User: The target is a DUF2384 domain-containing protein from Alphaproteobacteria.

Target sequence: MKEVAHAALAEPQTPSADKGAVALRAFFNIAKAWNLDEKEQMSLLGLTSRSTLQSWKAGKVSRIDRDKLERISYILGIYKALHILLPVRQIADDWIRQPNTAPIFGGRSALDRMTAGNVGDLQIVRQYLDAERG

Starting minibinder: MNEKNVRLYKEKVFRELEEGKKNGNLLEVIKYALKDILVMMRLNSSEEIKEKFKEFAKFLLEKIEEAIKEGYIKKEDVEESEEVKEAIRSL

Predicted structure:
């Protein structure tokens, strides 16, 4: 799991189409690590089309808009931060679904907040983890 | 964080303590473990689980005292450790 996130984040800057394909590959690896179902994946990506999701999972992506890239960037950052902060891969991968009493989560999981549909919710979770890094 | 995660982490640390005794880096193992515990306590959603980690951290601090007596750790190295000082302040 950590190696997948590291490899995805370490890949060089590429043209826009290549950047989108790389970002999506990293996202789907994270989706597997977090055991996300398709509804959760669509919510995180801001997608309403299941056929688009299936095409992207198959590697059939020609362009990806800025909103999707921004969402993926936050998700990759959240994944990376968790594996920096937490010493065991399974603990880091489990965290996203754990009930959390921090005010921004209100007893629900970070994933519940992240799947609420707004990119701002992803930013808030990322900021929470940044604060824990010090 | 749940009881399974606490158990998995403790098992990891116990293996590392055994290796640290053999390799002469026992204090470093304990310092990293204490640092990790503090992070997990801050990220934990349950007071019950936080208390379990707190208890484990106190156990590790007691292990430092034992290791000093047994000659595995030098007392001055502990006194100079910011990680140990931080753990004591946070517990």
């Amino acid at each position: 799991m950590k190696e997948v996130a590291h490899a995805a984040l370490a890949e060089p800057q590429t043209p826009s189409a290549d950047k989108g394909a790389v970002a999506l590959r990293a996202f789907f690896n994270i989706a597997k690590a977090w055991n996300l179902d398709e509804k959760e994946q669509m919510s995180l990506l801001g997608l309403t089309s299941r056929s688009t999701l299936q095409s992207w999972k198959a590697g059939k992506v020609s362009r990806i808009d800025r909103d999707k890239l921004e969402r993926i960037s936050y998700i990759l950052g959240i994944y990376k931060a968790l594996h920096i902060l937490l010493p065991v891969r399974q603990i880091a991968d489990d965290w996203i679904r754990q009930p959390n009493t921090a005010p921004i989560f209100g007893g629900r999981s970070a994933l519940d907040r992240m799947t609420a549909g707004n990119v701002g919710d992803l930013q808030i979770v990322r900021q929470y983890l940044d604060a824990e890094r010090g | 964080m749940n009881e399974k995660n606490v158990r998995l982490y403790k098992e990891k640390v116990f293996r590392e303590l055994e290796e640290g005794k053999k390799n002469g880096n026992l204090l470093e193992v304990i310092k990293y473990a204490l640092k990790d515990i503090l992070v997990m306590m801050r990220l934990n959603s349950s007071e019950e689980i936080k208390e379990k980690f707190k208890e484990f951290a106190k156990f590790l601090l007691e292990k430092i005292e034992e290791a000093i007596k047994e000659g595995y750790i030098k007392k001055e190295d502990v006194e100079e450790s910011e990680e140990v000082k931080e753990a004591i302040r946070s517990l």

Expert: All structures and outcomes here are computed, with no binder made or measured.

User: What does the binder mutation D36W do?

Expert: It ranks far worse than the start, which remains the reference. Asp36, in helix 2, rests against the target's Pro87, whereas with tryptophan the binder cannot be placed reliably. The large ring may not fit there.

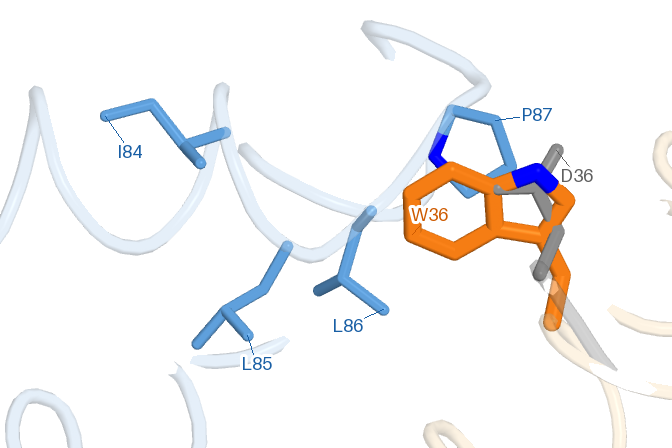
D36W near target Leu85, Leu86 and Pro87, with the old side chain gray, the new one orange and target residues blue. Each close-up shows one of several predicted models, with close polar atoms joined by dashes; the text goes by what most predictions agree on, which may be fewer bonds.

User: What about N5H with N44F?

Expert: This variant ranks better and becomes the reference. In helix 1, His5 loses asparagine's hydrogen bond to target Asp94 but lies against Gln90, Ile91 and Asp94. Loop position 44, previously without a steady partner, now meets target Leu86, Ile91, Trp95 and Gln98. Covering that largely hydrophobic patch plausibly helps, though neither mutation is isolated.

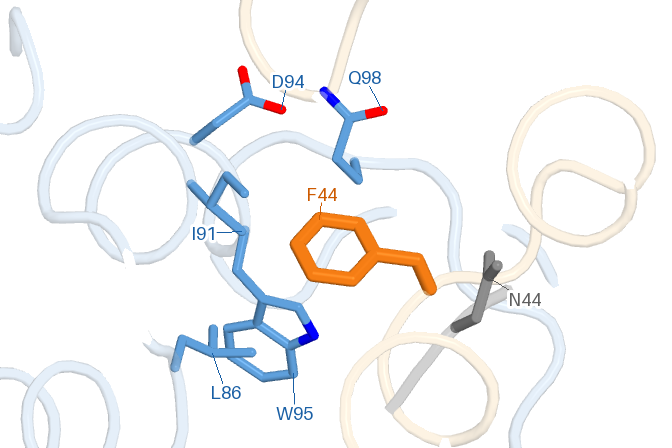
N44F beside target Leu86, Ile91, Trp95 and Gln98.

User: And D36S with V39T?

Expert: The pair ranks better, so both carry forward. These helix 2 positions keep their respective target partners, Pro87 and Leu85, while binder Met40 adds target Leu86. A small, uncharged serine may suit the nonpolar proline better than aspartate, but threonine could also contribute.

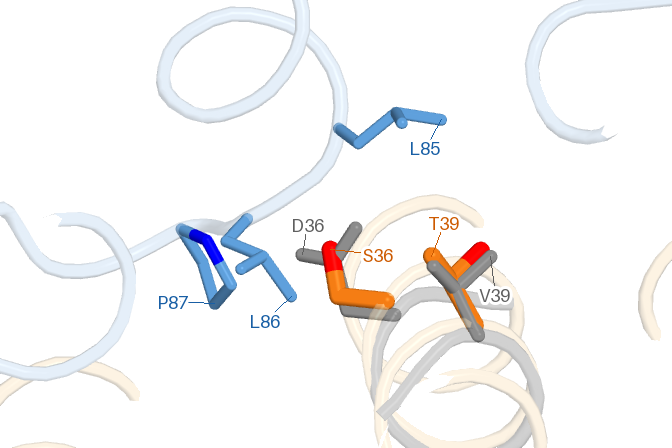
D36S and V39T near target Leu85, Leu86 and Pro87.

User: How do Y9F and K12V fare?

Expert: They rank worse than the reference. In helix 1, removing Tyr9's hydroxyl preserves contact with target Pro87 but not Val88. Val12 now meets that valine, which lysine only grazed. Binder Met40 also loses target Pro87, so the rearranged packing may be a poor trade.

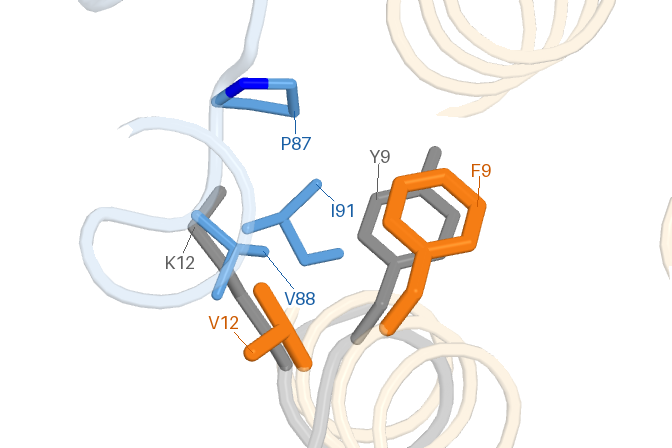
Y9F and K12V beside target Pro87, Val88 and Ile91.

User: What happens with L43M and F44R?

Expert: The variant ranks far worse. At the end of helix 2, Met43 lacks leucine's contact with target Tyr128 and its backbone hydrogen bond to Trp95. Arg44 only brushes the patch that phenylalanine covered, probably an unsuitable place for a charge.

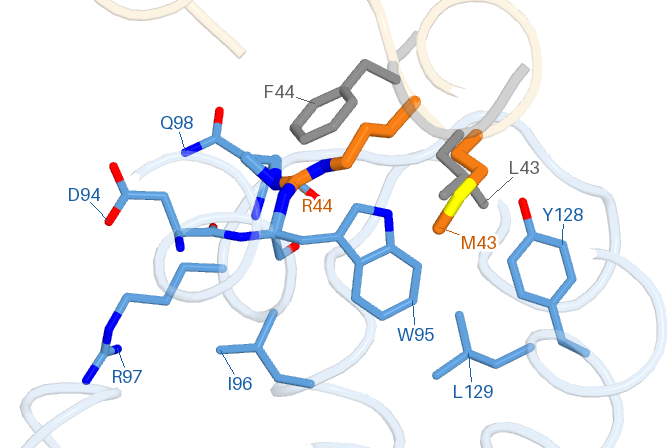
L43M and F44R near target Trp95, Gln98 and Tyr128.

User: And Y9F paired with E16D?

Expert: The ranking is about the same, and the reference stays. Phe9 again keeps target Pro87 and loses Val88, while position 16 in helix 1 has no steady target contact with either acid. This points to K12V as the likelier cost earlier.

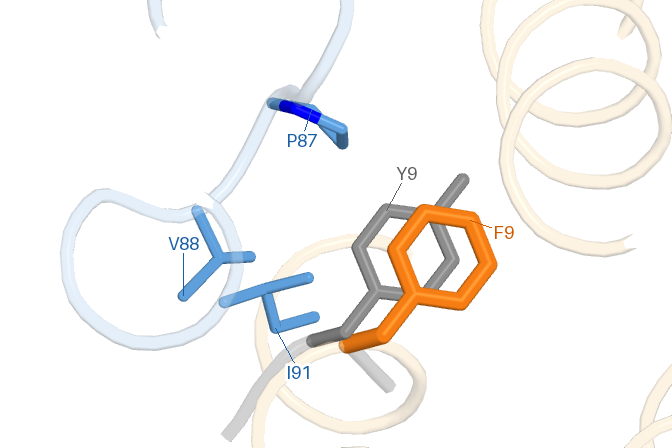
Y9F beside target Pro87, Val88 and Ile91.

User: What if Y9F comes with L17M?

Expert: It ranks roughly level and is not kept. Here Phe9 touches both target Pro87 and Val88, as tyrosine does, and neither residue at position 17 in helix 1 engages the target. Tyr9's hydroxyl appears dispensable.

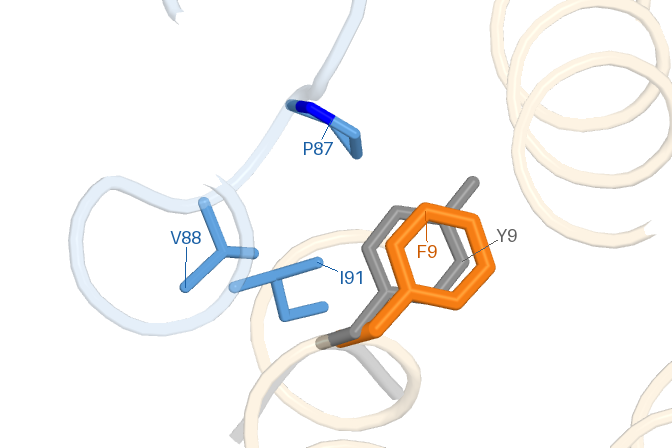
Y9F with target Pro87, Val88 and Ile91.

User: How about Y9N and S36D?

Expert: Together they rank far worse. Tyr9 and Ser36 both touch target Pro87 in the reference, but the variant has no dependable binding geometry. Since earlier designs tolerate Asp36, losing the aromatic ring is the stronger suspect.

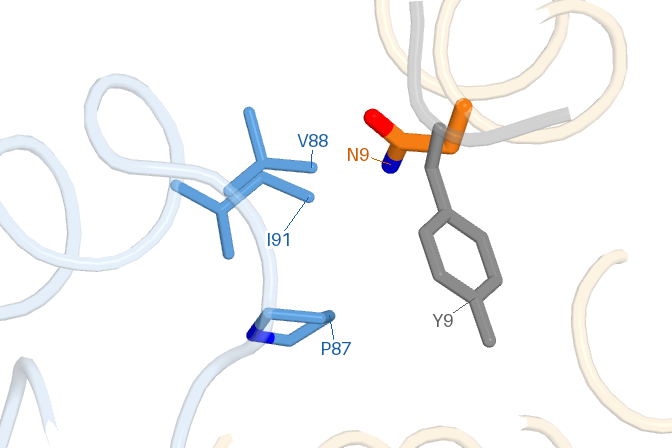
Y9N, overlaid on the reference pose, near target Pro87, Val88 and Ile91.

User: What do T39S and L43D do?

Expert: They rank far worse, and the binder shifts on the target. Ser39 loses threonine's contact with target Leu85. Asp43 gives up leucine's packing against target Leu85, Leu86 and Tyr128 and sits near Glu132. Lost hydrophobic contact and repulsion between the acids are both plausible causes.

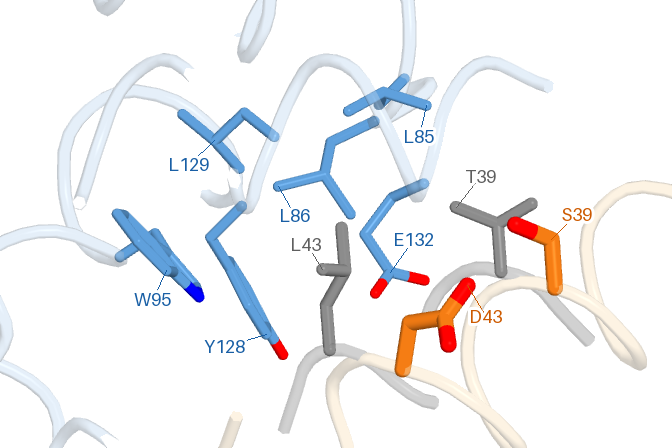
T39S and L43D near target Leu85, Leu86, Tyr128 and Glu132.

User: And H5L with M40L?

Expert: This combination ranks far worse. Leu5 keeps target Ile91 but loses Asp94. In helix 2, Met40 spans target Leu86, Pro87 and Ile91, whereas Leu40 reaches only Leu86, perhaps because it is shorter and branched. Binder Met1 also loses its contacts.

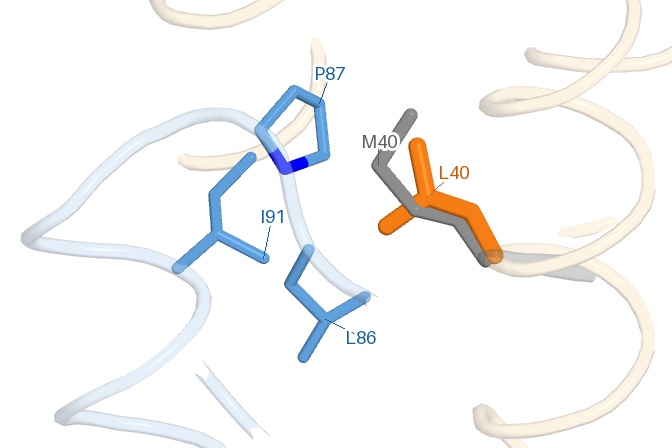
M40L beside target Leu86, Pro87 and Ile91.

User: What about the loop mutations M1Y and S45T?

Expert: The result ranks far worse than the reference. Met1 touches target Ile91 and makes backbone hydrogen bonds to Asp94 and Gln98, all absent with tyrosine. Thr45 retains serine's hydrogen bonds to target Thr101 and adds contact with Asn100. That suggests M1Y is the costlier change, without proving it.

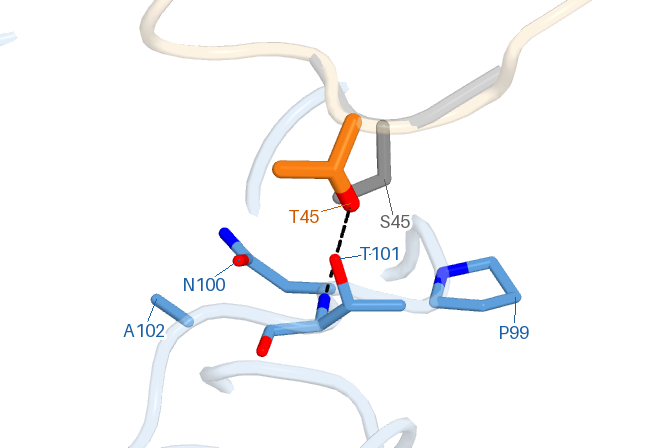
S45T near target Asn100 and Thr101.

User: What does E62K do?

Expert: It leaves the ranking essentially unchanged and is not adopted. This helix 3 position has no steady target contact before or after, presumably why reversing its charge matters little.

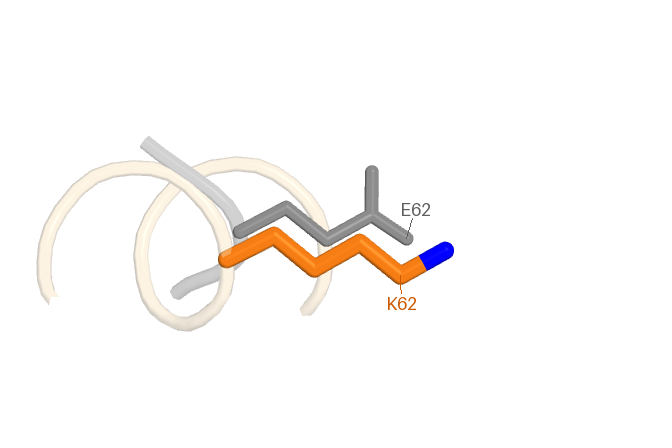
E62K, with no target residue close enough to draw.

User: How do R42E and F44L fare?

Expert: They rank far worse, with no reliable placement on the target. Arg42 in helix 2 forms a salt bridge with target Glu132, which glutamate would be expected to repel. Leucine also offers less packing surface than Phe44. Either change could be responsible.

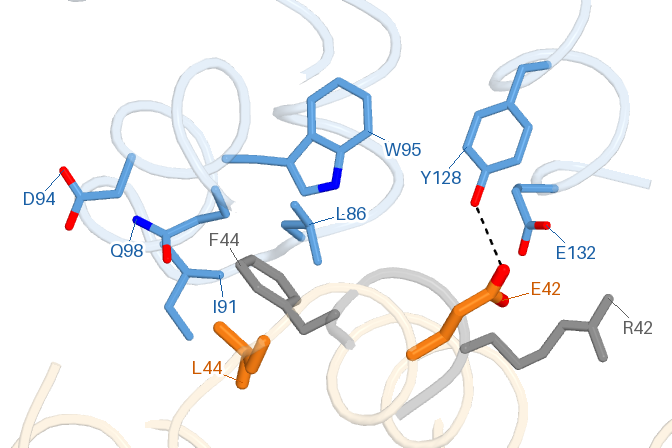
R42E and F44L near target Leu86, Trp95 and Glu132.

User: And K12I with F44W?

Expert: That pair ranks far worse. Trp44 meets the same target residues as phenylalanine, and Ile12 gains firmer contact with target Val88. Meanwhile binder Tyr9 loses that valine and binder Met40 loses target Leu86. Crowding is possible, but the contacts do not clearly explain so large a drop.

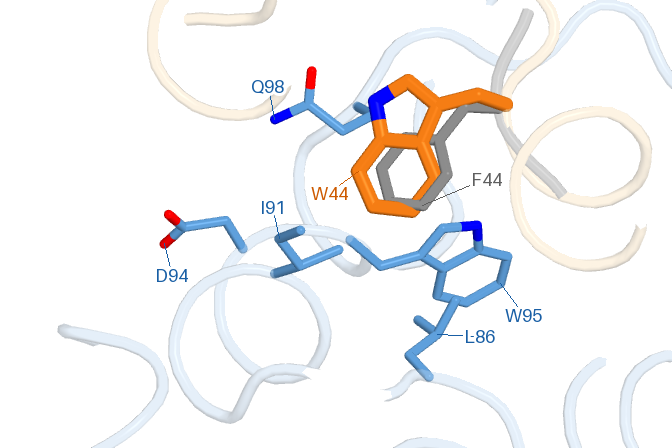
F44W beside target Leu86, Ile91, Trp95 and Gln98.

User: What about S45N alone?

Expert: It ranks worse. Ser45 hydrogen-bonds to target Thr101, including its backbone, while asparagine only skims that loop. A short side chain bearing a hydroxyl seems better placed to make those bonds.

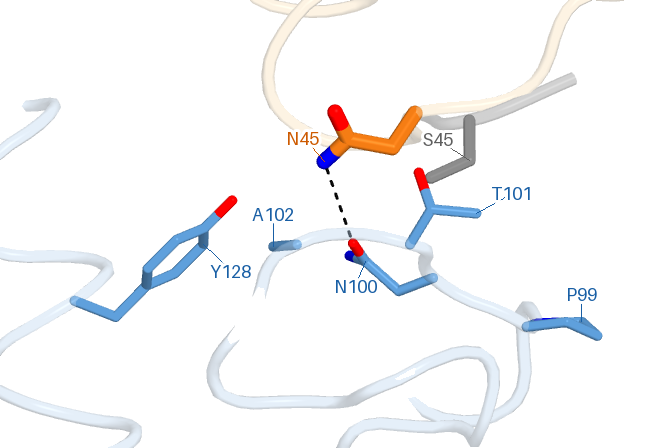
S45N near target Asn100, Thr101, Ala102 and Tyr128.

User: And H5R?

Expert: This variant ranks better and becomes the reference. Arg5 keeps histidine's contacts with target Ile91 and Asp94, adds Gln90, and forms a salt bridge with Asp94. Its long chain and positive tip probably suit a nonpolar surface bordered by an acid.

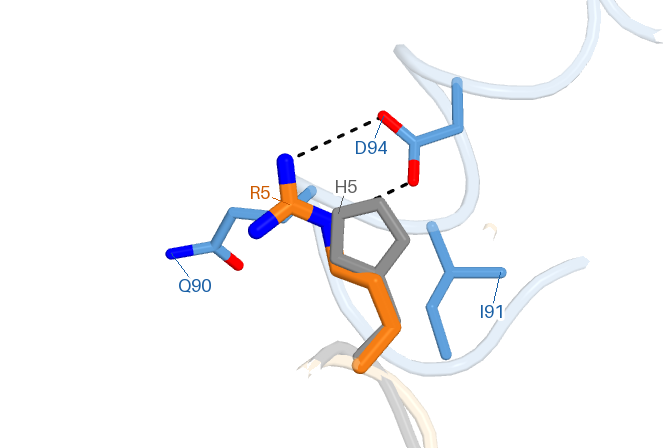
H5R beside target Gln90, Ile91 and Asp94.

User: Which design is best overall?

Expert: The one carrying N5R, D36S, V39T and N44F. It ranks far better than the start, and its interface is predicted with confidence.

Final sequence: MNEKRVRLYKEKVFRELEEGKKNGNLLEVIKYALKSILTMMRLFSSEEIKEKFKEFAKFLLEKIEEAIKEGYIKKEDVEESEEVKEAIRSL

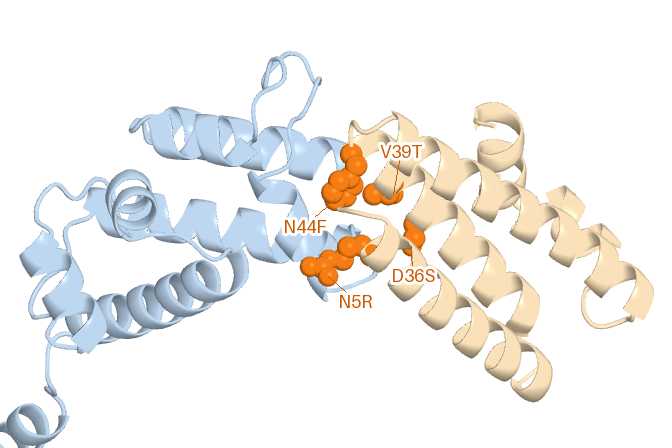
The final complex, with the target pale blue, the binder pale orange and side chains that differ from the start as orange spheres.

User: What does this target want from a binder?

Expert: The predictions favor hydrophobic cover over the target's Leu85 to Val88, Ile91 and Trp95. The binder supplies it through Met1, an aromatic ring at 9, flexible Met40, Leu43 and Phe44, with small Ser36 and Thr39 alongside. Around this core, they favor arginines at binder positions 5 and 42, facing target Asp94 and Glu132, and a hydroxyl at 45 for target Thr101.

On the binder, they disfavor tryptophan at 36 and asparagine at 45. Paired mutations argue, less certainly, against charges at 43 or 44, an acid at 42, branched hydrophobics at 12, losing the ring at 9, resizing Phe44, or replacing Met1 or Met40.